The starting design is a 63-residue minibinder that lays two helices against a largely helical surface of its target, a putative Fis-like DNA-binding protein from Pseudomonadota.

Target sequence: MSSFRVGEALVSGKGGTASGRRASLSQCVREAVEAYFADLNGHPPANLYEMVIREVEKPLLSSVMQQVQGNQTRAAQMLGINRSTLRKKLIQYELNG

Starting design: ENEAEAGLSPRERASRRLLGKMRRTAESLGPEDQMDFLEAMRRIVKEMEERALKKFALKKKNQ

Computed backbone of the complex, before any changes:
């Protein structure tokens, strides 16, 4: 797109595109939520934030726990949350194993 | 039979599609990207839900 011409956002091809990936993920989220609103056919959302966070957070926690082979301390570090918070979420999602 | 056979209201159907997409997207990402995805979800979903509820509230007042 046009912003590349101005920003000189030339990417070296290695992890230097973290900002680009975040923008892409943000667009993915926005598009998915827009599709959700379209499916609601004009009705208001209810508990959308809580519902979506729970659904996305569970597979994230599962994936991270597999990556660290169940090491809660490493998982918490990777997630940027304290271990007590992680433990609560693992219990909530029945992933505490 | 409407309740059982339909199985899903329009809201429930929309929710399942959204949640399925979000879950599959999250599962396809590495941990760092999964964290970025969750962060985007928190910010964007909250903002878009608030905007939609505000719009709906204004529409209701115009009735």
């Amino acid at each position: 797109m046009s912003s590349f011409r101005v920003g000189e956002a030339l990417v070296s091809g290695k992890g230097g595109t973290a900002s680009g990936r975040r923008a892409s993920l943000s667009q993915c989220v926005r598009e998915a939520v827009e599709a959700y609103f379209a499916d609601l056919n004009g009705h208001p959302p209810a508990n959308l934030y809580e519902m979506v966070i729970r659904e996305v957070e569970k597979p994230l926690l599962s994936s991270v726990m597999q990556q660290v082979q169940g090491n809660q301390t490493r998982a918490a570090q990777m997630l940027g949350i304290n271990r007590s918070t992680l433990r609560k979420k693992l219990i909530q999602y029945e992933l505490n194993g | 039979e409407n309740e059982a056979e339909a199985g899903l209201s329009p809201r429930e159907r929309a929710s399942r599609r959204l949640l399925g997409k979000m879950r599959r997207t999250a599962e396809s990402l590495g941990p760092e990207d999964q964290m970025d995805f969750l962060e985007a979800m928190r910010r964007i979903v909250k903002e878009m839900e608030e905007r939609a509820l505000k719009k709906f509230a204004l529409k209701k007042k115009n009735q």

The binder's first helix runs past target Tyr36, Met51 and Val52. Its second covers target Leu25, Val29 and Ile53 and reaches the target loop around Pro45, while salt bridges flank this hydrophobic middle. All structures and outcomes here are computed rather than measured, with each change judged from a prediction of the interface.

The first step puts alanine in place of binder Arg23, which forms a salt bridge with target Glu55. The resulting sequence is predicted to bind more loosely than the starting design. Alanine still touches Glu55 but cannot pair with its charge, which probably explains the loss. Arg23 stays.

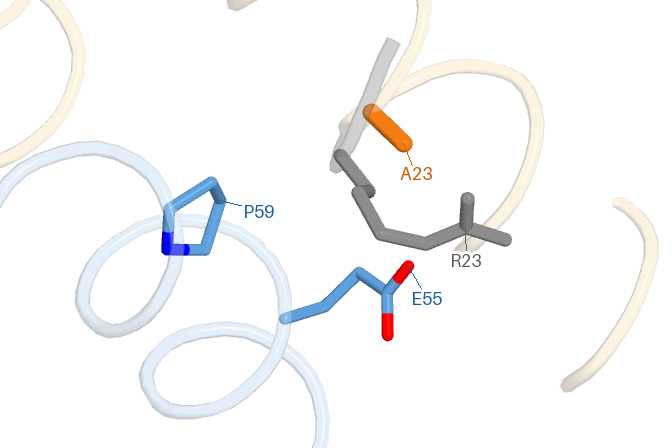
Alanine in place of Arg23 near target Glu55 and Pro59, with the old side chain gray, the new one orange and target residues blue. Throughout, dashed lines are the polar contacts of just the one model drawn; the text counts only contacts that most of the models share.

Next comes arginine in place of binder Ile44, which rests against target Ser26, Val29 and Arg30. Taken on its own, this change appears to disfavor modelled binding strongly, and it is dropped. The variant cannot be placed reliably on the target, so its contacts are unknown. A long, positive side chain plausibly fits poorly between a valine and another arginine.

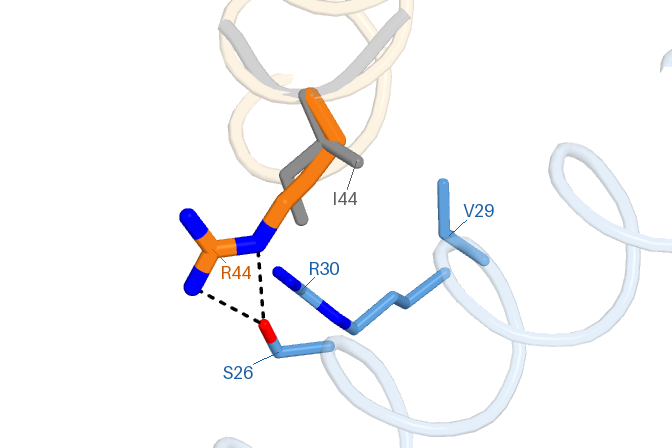
Arginine in place of Ile44, with target Ser26, Val29 and Arg30.

Phenylalanine in place of binder Leu53 alters a contact with target Pro45. Predicted binding deteriorates, and leucine is retained. The ring finds no consistent partner, while binder Ala52 loses target Pro45 and binder Glu49 loses its hydrogen bond to the backbone of target Tyr49. The extra bulk may unsettle this end of the helix.

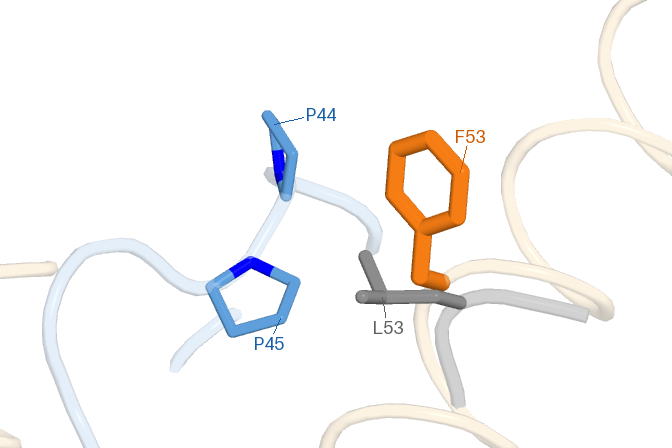
Phenylalanine in place of Leu53, with target Pro44 and Pro45.

The fourth step puts asparagine in place of binder Ser15, which touches target Met51. According to the structural model, this increases binding. Asparagine keeps that contact and also reaches target Tyr36, lying against it and forming a hydrogen bond. Its amide seems to span a gap that serine is too short to cross. This variant becomes the best design so far.

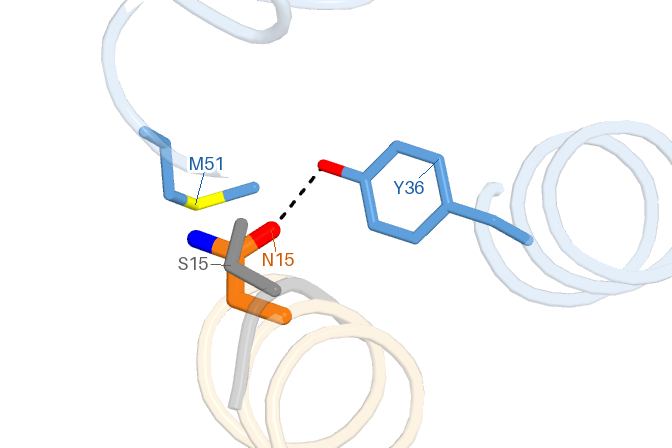
Asparagine in place of Ser15, with target Tyr36 and Met51.

Tyrosine in place of the new Asn15 then changes the same binder position, beside target Tyr36 and Met51. Predicted binding is sharply down against the best design so far. No dependable bound arrangement emerges. The site probably has room for a small polar group but not a large ring, and Asn15 is kept.

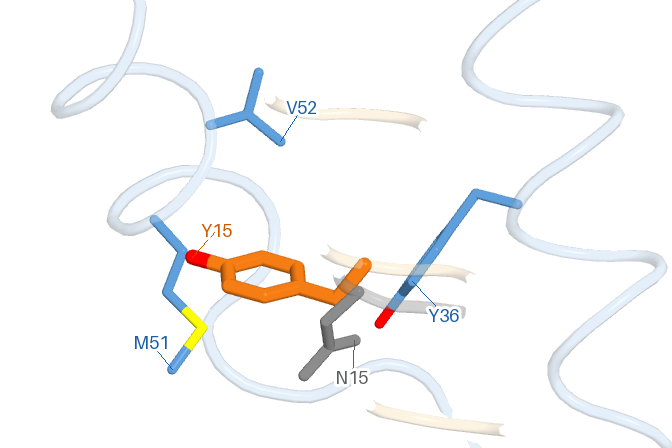
Tyrosine in place of Asn15, with target Tyr36, Met51 and Val52.

Binder Glu49 touches target Pro45 and Leu48 and hydrogen-bonds to the target backbone at Leu48 and Tyr49. The sequence containing glutamine in place of Glu49 is predicted to bind more loosely and is set aside. Glutamine preserves the hydrogen bonds and the Leu48 contact but loses Pro45. A charged carboxylate may be a better partner than a neutral amide for backbone NH groups at the start of a target helix.

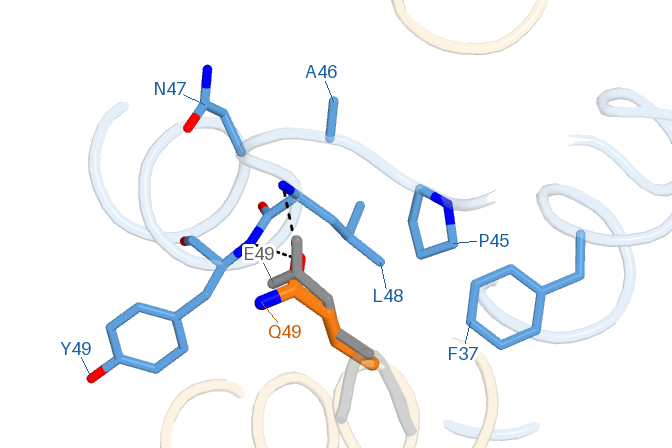
Glutamine in place of Glu49, with target Phe37 and the stretch from Pro45 to Tyr49.

The next change is tryptophan in place of binder Leu18, which sits among target Ala32, Tyr36 and Val52. By itself, it appears to disfavor binding in the model, so Leu18 remains. The ring trades target Ala32 for Val33, and binder Met22 and Thr25 meet target Phe4. However, binder Ala14 loses target Tyr36, binder Asn15 loses target Met51, and binder Arg11 switches its hydrogen bond from the backbone of target Pro44 to that of Leu40. This suggests that the large ring displaces the first helix.

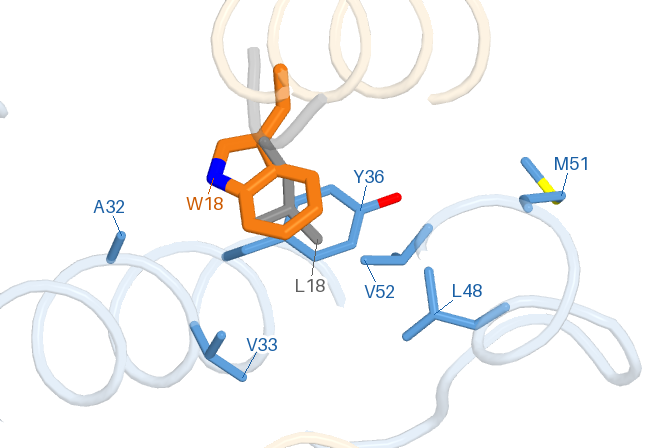
Tryptophan in place of Leu18, with target residues including Ala32, Val33, Tyr36 and Val52.

Proline in place of binder Phe37 changes a residue that contacts target Leu25, Val29 and Val56. Predicted binding deteriorates severely, and the change is discarded. The model cannot settle on a position for this binder. Proline lacks the backbone NH that a helix needs, so it likely distorts the second helix as well as removing hydrophobic surface.

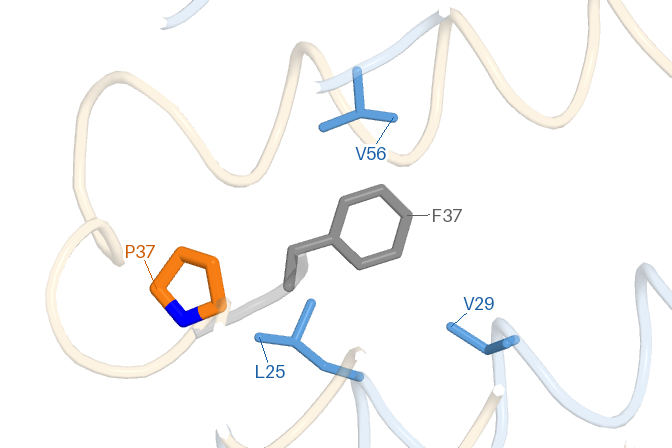
Proline in place of Phe37, overlaid on the earlier design's pose, with target Leu25, Val29 and Val56.

The ninth step puts methionine in place of binder Leu38, which lies against target Ile53, Val56 and Glu57. According to the model, binding is essentially unaffected. Methionine keeps these partners and adds target Leu60, and binder Gln34 gains a hydrogen bond to target Ser63, but binder Ala26 loses target Val56. Either hydrophobic side chain seems adequate here, and Leu38 stays.

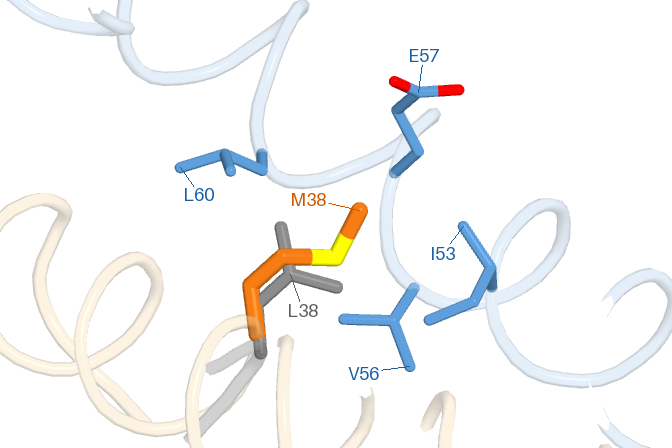
Methionine in place of Leu38, with target Ile53, Val56, Glu57 and Leu60.

Isoleucine in place of binder Phe56 concerns a contact with target Pro44. Computed binding is about level with the best design so far. Isoleucine touches the same proline, which suggests that this edge of the interface does not need an aromatic ring. The change is not carried forward.

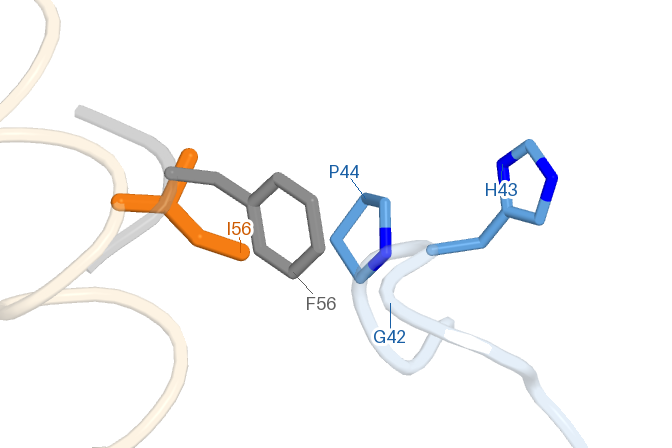
Isoleucine in place of Phe56, with target Gly42, His43 and Pro44.

Binder Asp36 touches target Arg22, though the salt bridge they form in the starting design is absent at this stage. The sequence containing methionine in place of Asp36 is predicted to bind more tightly. Methionine contacts target Ala18, Arg22 and Leu25, and binder Gln34 picks up target Leu60. A flexible nonpolar chain probably suits this patch, including the hydrocarbon stem of the arginine. Met36 joins Asn15 in the best design so far.

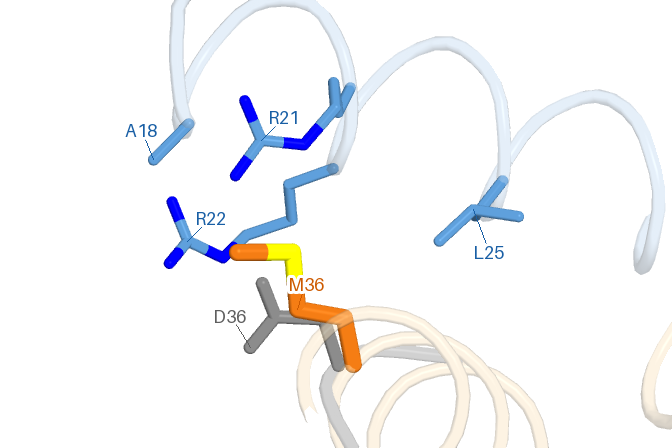
Methionine in place of Asp36, with target Ala18, Arg21, Arg22 and Leu25.

Next is lysine in place of binder Arg42, which lies along target Tyr49 and Ile53 and forms a salt bridge with target Glu57. Taken alone, the change appears neutral for predicted binding. Lysine keeps the packing without the salt bridge, so the long aliphatic stem may matter more here than the ion pair. Arg42 is retained.

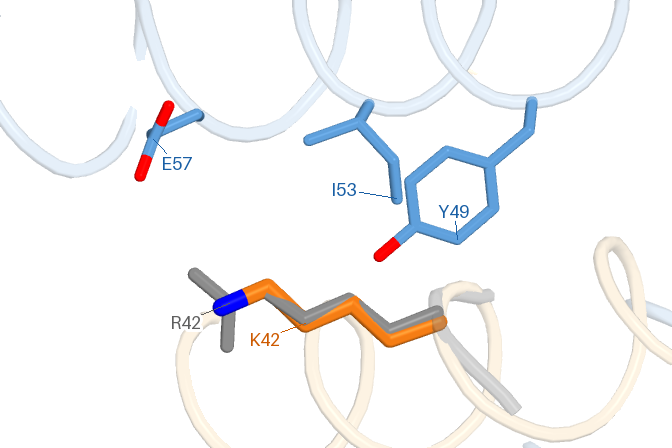
Lysine in place of Arg42, with target Tyr49, Ile53 and Glu57.

Phenylalanine in place of binder Met35 changes the residue facing target Leu60 and Leu79. Modelled binding deteriorates, and Met35 stays. The ring keeps both partners and adds target Val64 and Met78, while binder Leu38 gains target Leu60. These added contacts do not explain the result.

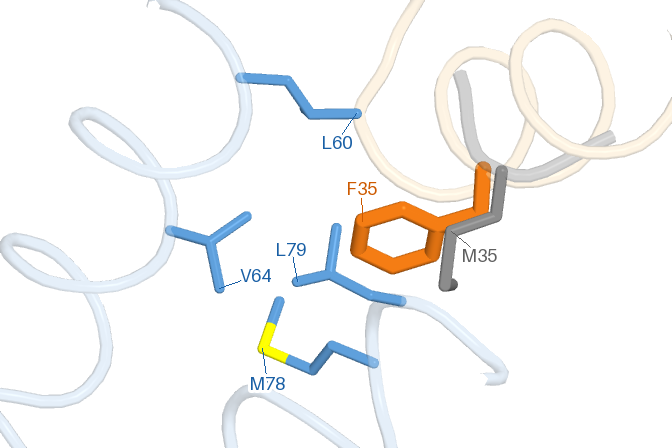
Phenylalanine in place of Met35, with target Leu60, Val64, Met78 and Leu79.

The following step puts alanine in place of binder Met41, which sits among target Val29, Val52, Ile53 and Val56. According to the structural model, this increases binding. Alanine only grazes the first three, but binder Met22 now reaches target Val52 and Val56. Binder Ala26 moves from target Val56 to Pro59, and binder Met36 gives up target Leu25. Removing bulk may let the two helices settle more comfortably on the target. Ala41 is carried forward with Asn15 and Met36.

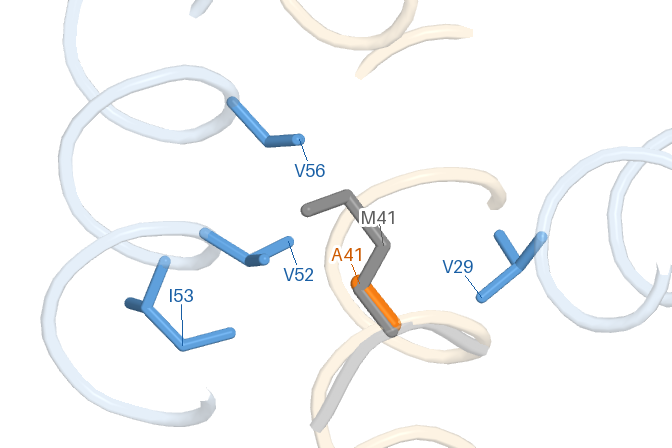
Alanine in place of Met41, with target Val29, Val52, Ile53 and Val56.

Aspartate in place of binder Glu49 returns to the residue that hydrogen-bonds to the backbone of target Leu48 and Tyr49. Predicted binding is down against the best design so far. Aspartate still touches Leu48 but forms neither hydrogen bond, and binder Ala52 and Leu53 both lose target Pro45. Together with the glutamine result, this suggests that the site needs reach as well as charge. Glu49 is kept.

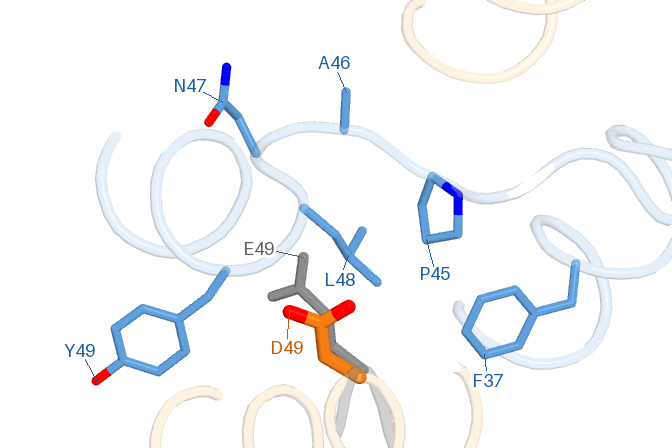
Aspartate in place of Glu49, with target Phe37 and the stretch from Pro45 to Tyr49.

Leucine in place of binder Phe37 revisits the contact with target Leu25, Val29 and Val56. This sequence is predicted to bind about as tightly as the best design so far, and Phe37 stays. Leucine keeps Leu25 and Val56 but misses Val29, and binder Glu27 loses target Pro59. The ring thus seems dispensable if its replacement is hydrophobic and, unlike proline, suits a helix.

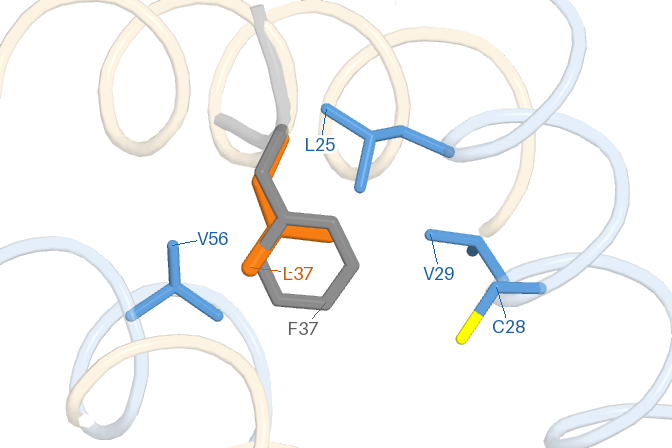
Leucine in place of Phe37, with target Leu25, Cys28, Val29 and Val56.

The best design overall has asparagine in place of Ser15, methionine in place of Asp36 and alanine in place of Met41. Its interface is modelled with confidence, and its predicted binding is far better than that of the starting design.

Final design: ENEAEAGLSPRERANRRLLGKMRRTAESLGPEDQMMFLEAARRIVKEMEERALKKFALKKKNQ

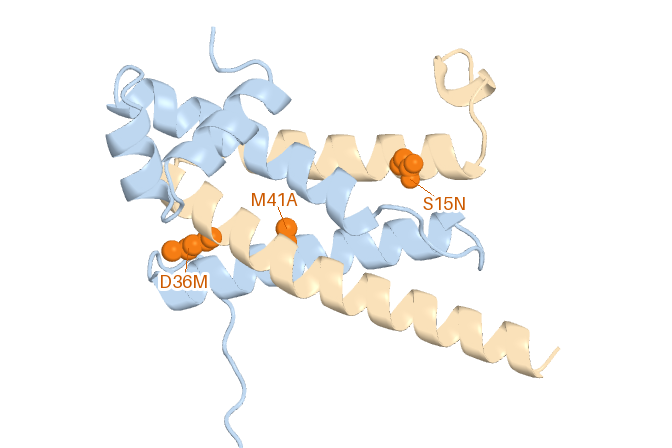
The whole final complex, with the target pale blue, the binder pale orange and the side chains that differ from the start as orange spheres.

Against this target, the predictions favor a hydrophobic face with carefully sized side chains. On the binder, that means leucine at 18 against target Tyr36 and Val52, phenylalanine or leucine at 37 against target Leu25 and Val56, leucine or methionine at 38, and isoleucine at 44 over target Val29. Methionine is preferred to aspartate at binder position 36, and small alanine to methionine at 41. The favored polar anchors are binder Asn15 for target Tyr36, binder Arg23 for target Glu55, and binder Glu49 for the target backbone at Leu48 and Tyr49. Binder positions 42 and 56 tolerate lysine and isoleucine, respectively.

The predictions disfavor large aromatic residues at binder positions 15, 18, 35 and 53, even where they add contacts. They also argue against alanine at 23, proline at 37, arginine at 44, and shortening or neutralizing the glutamate at 49.